# Nanobody recognition of a defensin-like protein

The target was a defensin-like protein from Kalanchoe fedtschenkoi.

Target sequence: MSYARKMCTLGIGVCGDNCNSLCKQQNPESEGYCNTDTQIPLCFCVYPCGPPDPPPTCRGGTGACDACGDPCCNERCARSYPGGTGACELVYSGVSGCYCYYPC

Starting nanobody, numbered sequentially: QVQLVESGGGSVQAGGSLRLSCVASGDISNIFVMGWFRQAPGKEREGVAALSRADGAPYYADSVKGRFTVSLDNAKNTVYLQMNSLKPEDTALYYCAAFERVLGEYSGKGPEIYWGQGTQVTVSA

A model of the two together, with the target as the first chain:
């Protein structure tokens, strides 16, 4: 389900020390970089231009896993958090904890 | 389409001066940088000087700093190169270049570059 957010570029001029700051002045989400492929250093702004990223996902432990394993952990997380899912993850050799992932 | 027409090349003795001009015409709405490159016989083409069409500090190659001045008249769509204290090493074919901004999705491709036909500068000892 993971793919990179669409990124766009805009050339704004000859590159100086202020390239990144000029890019952020126009768009705070942009990053500026100097491209020297043409031997003239050019300032380009790269910025997100697709849909916003989905809401962040939070993670939390909910105790040890039992013999049921992942299905029971997942059910526990779904009950505890709207939209939550869960899986058993190793904490120590031979010891697993139930960890929940949920929109926050 | 962008068309670039250079003028001002010629022969001078070392220590002399020349002023190159390059007029841009056509659909120049997406040109964001204009400048000058040069190519001496047996050498690769190198960037000499450039300016943003917006405000900004110019670029100069180290070999020409303090001797060459690039300027731009946006009303006339003309870029100039004032070359002072010329040296035999400055002998080359000088090309005007215009850089078209790439708009839209990032693809890793650099800008499109339009080139003039070049104007010869010859500096004799």
């Amino acid at each position: 389900m993971s793919y990179a957010r669409k990124m766009c570029t805009l050339g704004i001029g000859v590159c100086g020390d202020n390239c990144n700051s000029l890019c952020k002045q126009q768009n705070p989400e942009s990053e500026g970089y100097c491209n020297t492929d043409t031997q003239i250093p050019l300032c380009f702004c790269v910025y997100p231009c697709g849909p916003p990223d989905p809401p962040p996902t939070c993670r939390g432990g909910t105790g040890a896993c039992d013999a049921c394993g992942d299905p029971c952990c997942n059910e526990r997380c779904a009950r505890s958090y709207p939209g939550g899912t869960g899986a058993c993850e190793l904490v120590y050799s031979g010891v697993s904890g139930c960890y929940c992932y949920y929109p926050c | 389409q962008v068309q670039l027409v250079e003028s001002g090349g010629g022969s001078v003795q070392a220590g002399g001066s020349l002023r190159l001009s390059c007029v841009a015409s056509g659909d120049i709405s997406n040109i964001f940088v204009m400048g000058w490159f040069r190519q001496a016989p047996g050498k690769e083409r190198e960037g000499v000087a450039a300016l943003s069409r917006a405000d900004g500090a110019p670029y100069y190659a180290d070999s020409v700093k303090g001797r060459f001045t690039v300027s731009l008249d946006n009303a006339k769509n003309t870029v100039y190169l004032q070359m002072n204290s010329l040296k035999p090493e400055d002998t080359a074919l000088y090309y005007c270049a215009a850089f078209e901004r790439v708009l839209g999705e990032y693809s890793g491709k650099g800008p499109e570059i339009y080139w003039g036909q070049g104007t010869q500068v010859t500096v004799s000892a």

All structures and binding effects here are computed estimates, still awaiting experimental confirmation.

## CDR2 and its neighbours

Under L51I+S52K, predicted binding was worse than for the starting design, the first baseline. In the binder's CDR2, Leu51 had only grazed target Val14, while Ser52 hydrogen-bonded to that residue's backbone. A long lysine may not fit there, but the mutant gave no reliable pose.

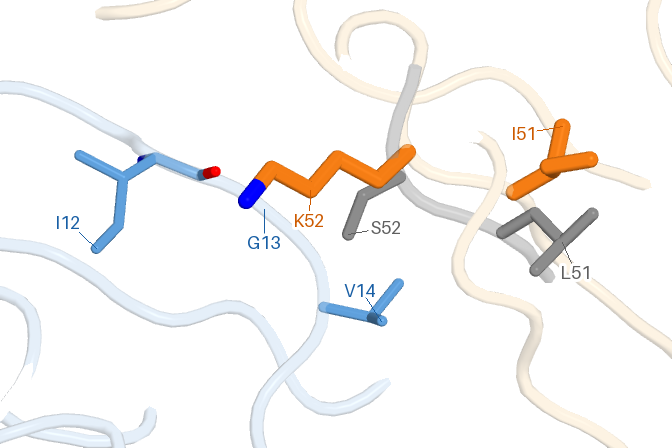
L51I+S52K near target Ile12, Gly13 and Val14, with old side chains gray, new ones orange and target residues blue. Dashes in these pictures mark polar contacts in a single prediction; the text follows the consensus of the predictions, so the two can differ.

The A50Y+Y59H mutant was expected to bind less tightly than the baseline. Both CDR2 residues had rested against target Ile40, and Tyr59 also against target Pro41. Crowding or weaker hydrophobic packing could be responsible, though the new arrangement remained uncertain.

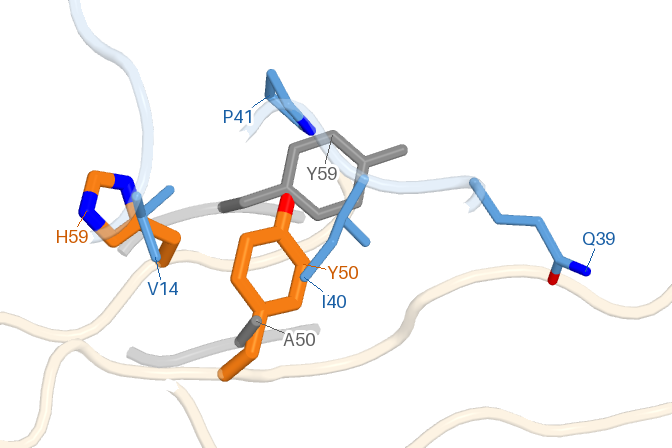
A50Y+Y59H beside target Val14, Gln39, Ile40 and Pro41.

For F32H+A50M+V102S, computed affinity fell sharply. The binder's CDR1 Phe32 had covered target Gly11 to Gly13, Leu42 and Phe44, Ala50 had met target Ile40, and CDR3 Val102 target Thr9. Polar histidine seemed ill suited to Phe32's nonpolar patch, but no dependable pose emerged.

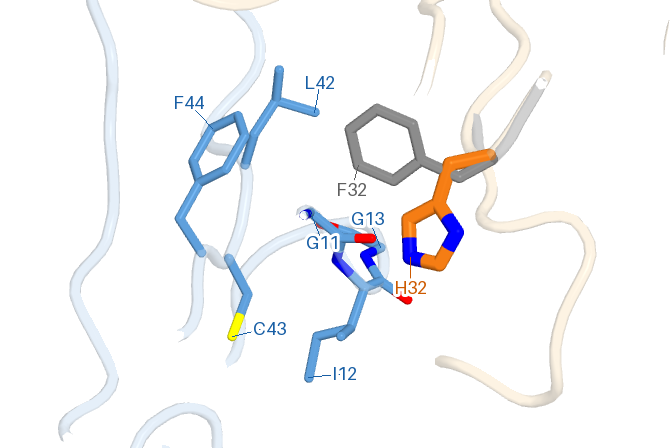
F32H laid onto the earlier pose, near target Gly11, Ile12, Leu42 and Phe44.

With F32R+F99W+L103F, modelled binding was worse. Binder Arg32 merely brushed target Gly11, and Ser52 lost its hydrogen bond. In CDR3, Trp99 kept phenylalanine's packing on target Thr38, Ile40 and Leu42 and added a hydrogen bond to Thr38, while Phe103 reached target Leu10. The losses apparently outweighed these gains.

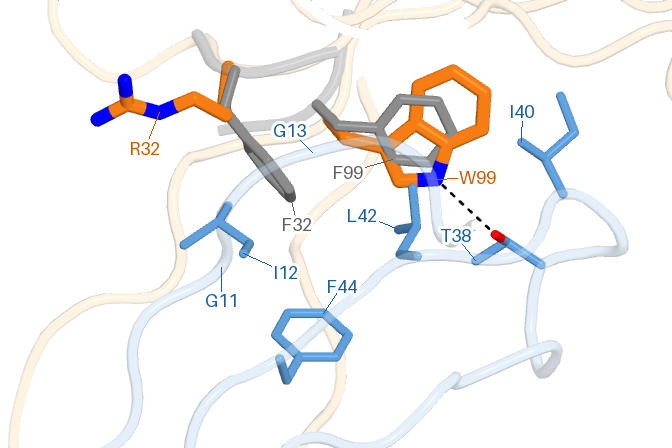
F32R+F99W among target Gly11, Thr38, Ile40, Leu42 and Phe44.

Mutant S52R+L103F was predicted to bind far less tightly than the baseline, and could not be placed with confidence. As with lysine, a long cationic side chain had replaced the binder's small Ser52 against the target backbone, again suggesting limited room.

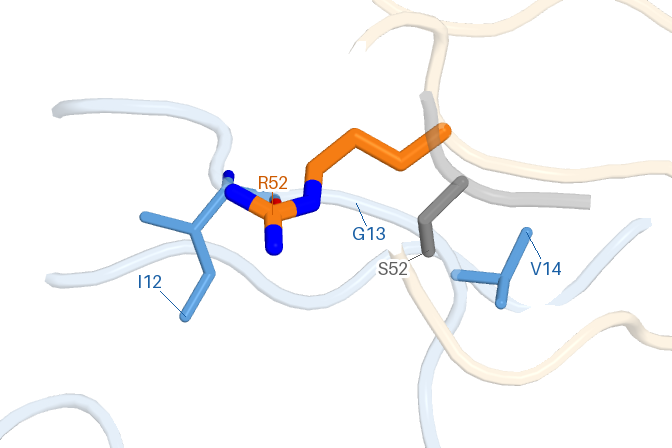
S52R beside target Ile12, Gly13 and Val14.

Computed affinity rose for S52T+L103I, which became the baseline. Binder Thr52, a serine with an extra methyl group, kept the hydrogen bond to target Val14 and added packing on Gly13. Binder Ile103 settled against target Leu10, which leucine had barely reached, and Val102 gained a backbone hydrogen bond to target Gly11. Either substitution could have contributed.

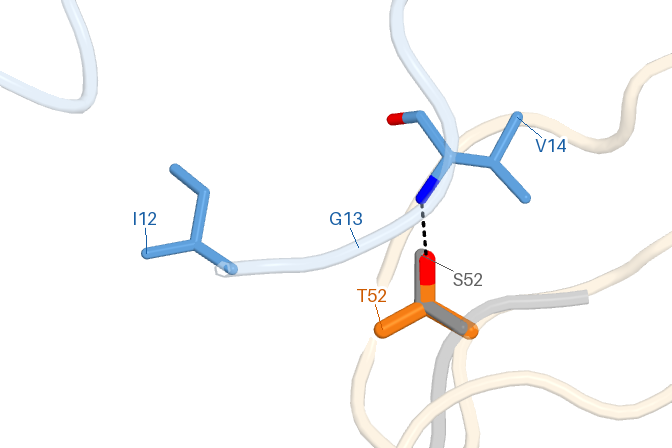
S52T beside target Ile12, Gly13 and Val14.

## The target's strands and the Thr38–Pro41 loop

Under L51Y+E105M, predicted binding was worse. Binder Tyr51 stayed as marginal to target Val14 as leucine had been, and CDR3 Met105 packed against target Lys6, which glutamate had only skimmed. Removing a negative charge near lysine may have hurt, but the contacts gave no clear explanation.

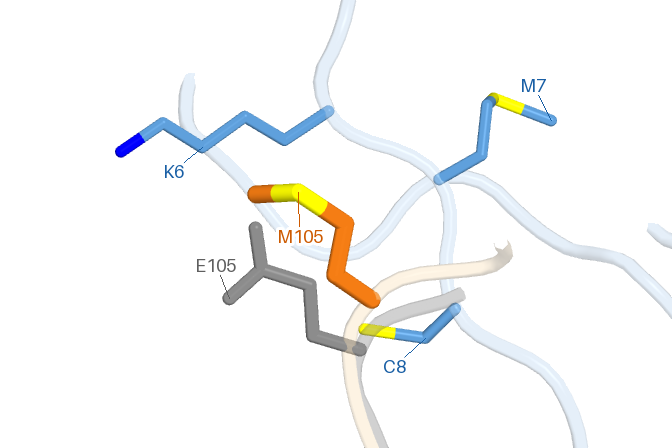
E105M near target Lys6, Met7 and Cys8.

The F32L+Y59G mutant was expected to bind much less tightly than the baseline. Binder Leu32 still covered target Gly11 to Gly13, but Gly59 gave up tyrosine's packing on target Ile40 and Pro41, and framework Gly47 lost its backbone hydrogen bond to target Gln39. This pointed to a loosened hold on the target loop.

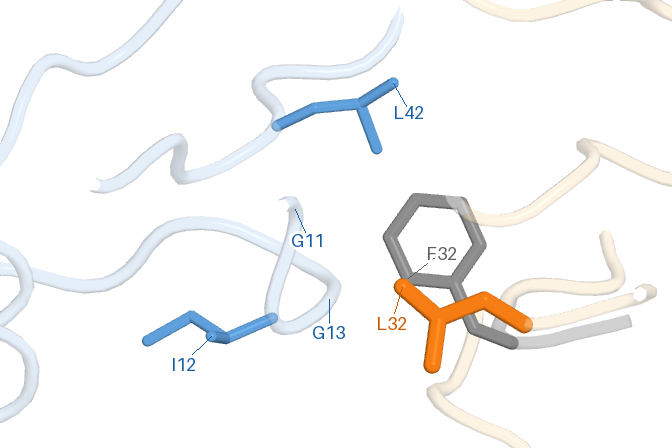
F32L near target Gly11, Ile12, Gly13 and Leu42.

For V33Y+T52P+R101K, computed affinity dropped steeply, leaving no trustworthy pose. The binder's CDR1 Val33 had nestled against target Gly13, Val14 and Leu42, where tyrosine might be too large. Proline removed the binder's Thr52 hydroxyl, and lysine replaced CDR3 Arg101, which had hydrogen-bonded to the backbone of target Gly11.

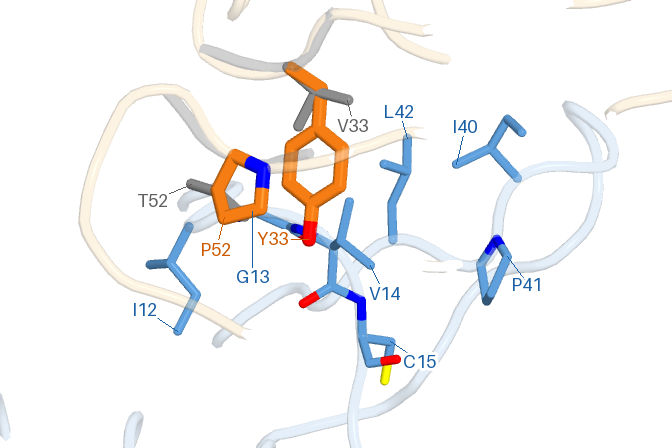
V33Y+T52P laid onto the earlier pose, near target Gly13, Val14 and Leu42.

With P58L+F99D, modelled binding was far worse and the pose unresolved. The binder's CDR2 Pro58 had scarcely met target Val14, whereas Phe99 had lain on target Thr38, Ile40 and Leu42. Burying a carboxylate against that largely nonpolar surface was the likelier cost.

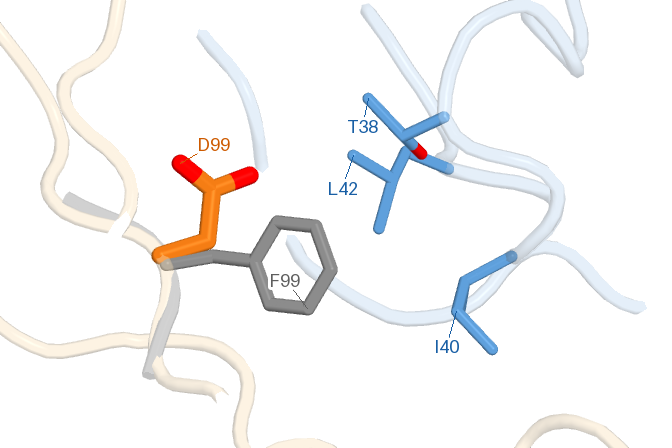
F99D laid onto the earlier pose, near target Thr38, Ile40 and Leu42.

Mutant P58R+V102R was predicted to bind about as tightly as the baseline, which was retained. Binder Arg58 remained peripheral, and Arg102 lost valine's contacts with target Gly11 and Phe44. New packing of binder Phe32, Tyr59 and Arg101 on target Phe44, Val14 and Leu10, respectively, may have compensated.

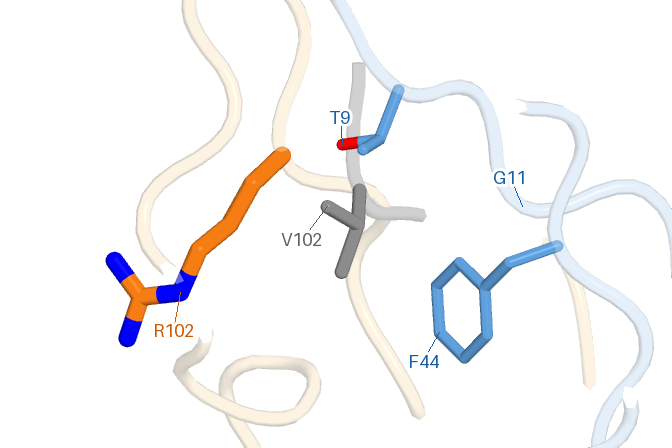
V102R near target Thr9, Gly11 and Phe44.

Computed affinity fell heavily for V33F+P58I, whose pose was uncertain. Since binder position 58 had accepted arginine, suspicion fell on position 33, where a second aromatic replacement may have overfilled the space beside target Gly13, Val14 and Leu42.

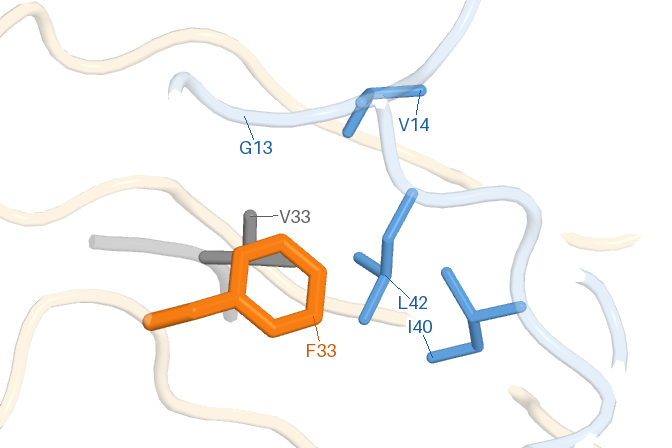
V33F near target Gly13, Val14, Ile40 and Leu42.

## CDR3 and the surface around target Phe44

Under G110W+P111F, predicted binding was better, and this mutant became the baseline. In the binder's CDR3, Gly110 had made no lasting contact, but tryptophan spread across target Thr9, Tyr33, Phe44 and Val46. Binder Phe111 kept proline's contacts with target Thr38 and Leu42 and added Phe44. The two rings probably buried more hydrophobic surface, offsetting the contacts that binder Val102 lost.

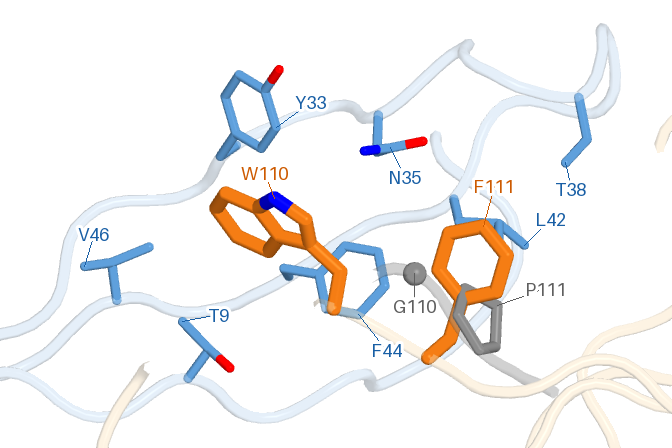
G110W+P111F against target Thr9, Tyr33, Thr38, Leu42, Phe44 and Val46.

The F32A+F111W mutant was expected to bind far less tightly than the baseline. Binder Ala32 lost all of phenylalanine's steady contacts. Trp111 shifted toward target Gly11, keeping Leu42 but leaving Thr38 and Phe44, and binder Trp110 lost target Val46. The larger ring evidently did not make up for the missing one.

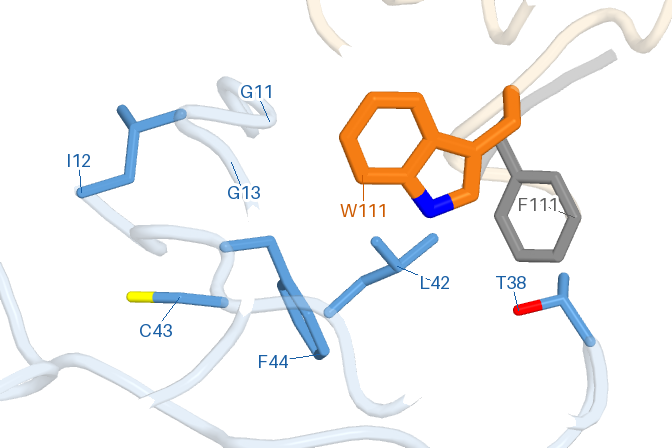
F111W near target Gly11, Thr38, Leu42 and Phe44.

For D55N+W110Y, computed affinity was essentially flat, so the baseline stayed. The binder's CDR2 position 55 made no steady contact in either form. Binder Tyr110 missed target Val46 but still covered Thr9, Tyr33 and Phe44, suggesting that a smaller aromatic ring could serve.

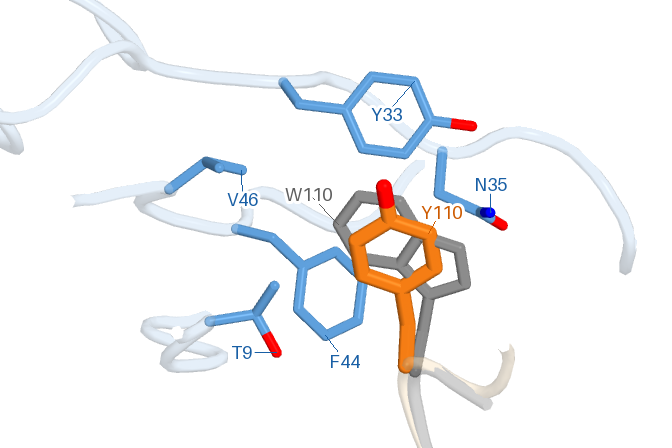
W110Y against target Thr9, Tyr33, Phe44 and Val46.

## The interface margins and adjoining contacts

With Y59V+Y106E, modelled binding was about the same, and the baseline was kept. Binder Val59 retained target Val14 and Pro41 but lost Ile40 and a hydrogen bond to Gln39. CDR3 Glu106 preserved the backbone pairing with target Met7 and added packing on Met7 and Val46, while binder Glu105 formed a salt bridge with target Lys6. Gains and losses may have cancelled.

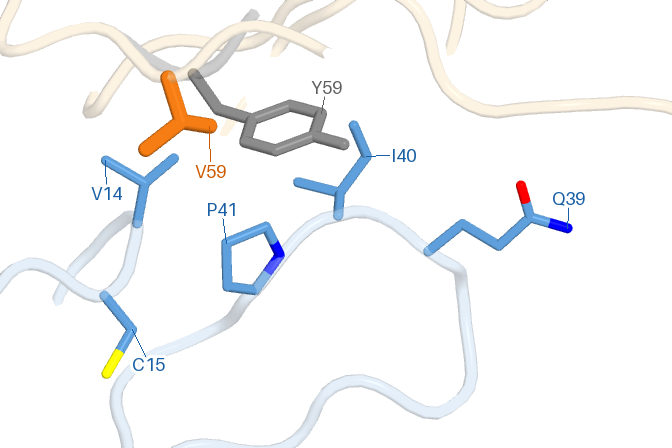
Y59V near target Val14, Gln39, Ile40 and Pro41.

Mutant L51I+E100Q+I113L was predicted to bind more tightly and became the baseline. The contacts did not explain why. Binder positions 51 and 113 still only grazed target Val14 and Thr38, CDR3 position 100 made no steady contact, and framework Arg45 lost its backbone hydrogen bond to target Gln39.

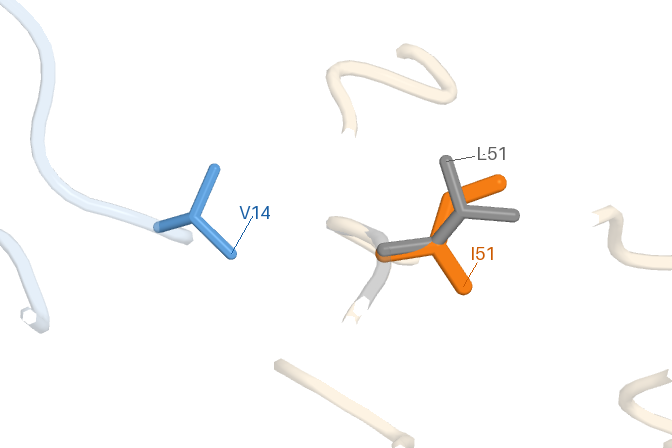
L51I beside target Val14.

Computed affinity dropped sharply for I51L+F99L+V102D. Binder Leu99 kept target Leu42 but lost Thr38, while positions 51 and 102 remained marginal. Binder Phe32 also lost target Leu42, and Trp110 target Tyr33. Thinner aromatic packing was a plausible cause, though no substitution was isolated.

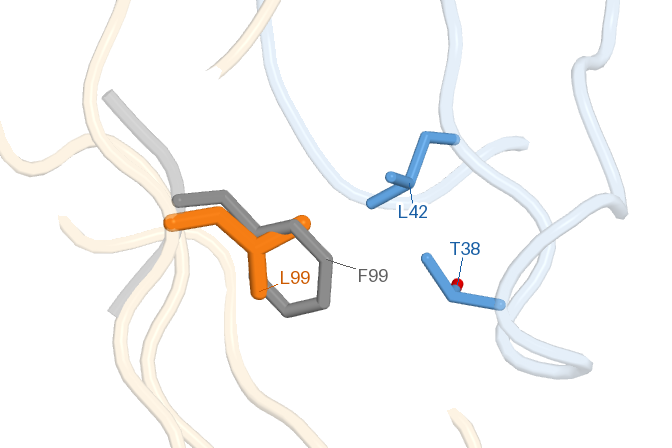
F99L beside target Thr38 and Leu42.

## The assembled interface

The best design carried L51I+S52T+E100Q+L103I+G110W+P111F+I113L. It had a confidently modelled interface and was predicted to bind far better than the starting nanobody.

Final sequence: QVQLVESGGGSVQAGGSLRLSCVASGDISNIFVMGWFRQAPGKEREGVAAITRADGAPYYADSVKGRFTVSLDNAKNTVYLQMNSLKPEDTALYYCAAFQRVIGEYSGKWFELYWGQGTQVTVSA

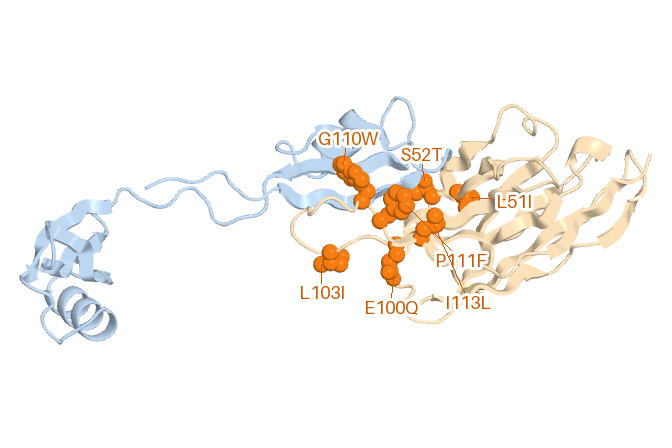
The final complex, with the target pale blue, the binder pale orange and side chains differing from the start as orange spheres.

The predictions favored aromatic cover of the target's strands around Leu42 and Phe44: phenylalanine at binder positions 32, 99 and 111, and tryptophan or tyrosine at 110. Against target Gly13 and Val14, they favored compact residues, namely binder Val33 and a small hydroxyl side chain at 52, threonine in the best design. Binder Phe37, Ala50 and Tyr59 held the target's Thr38–Pro41 loop, although valine at 59 was tolerated alongside Y106E. Binder Gly47, Arg101 and Tyr106 added hydrogen bonds, to target Gln39, Gly11 and Met7 respectively.

Because substitutions always came in groups, the warnings remain inferences. The predictions disfavored mutants that replaced binder Phe32 or Phe99, enlarged Ala50 or Val33, put a long cationic residue or proline at 52, or stripped position 59 down to glycine.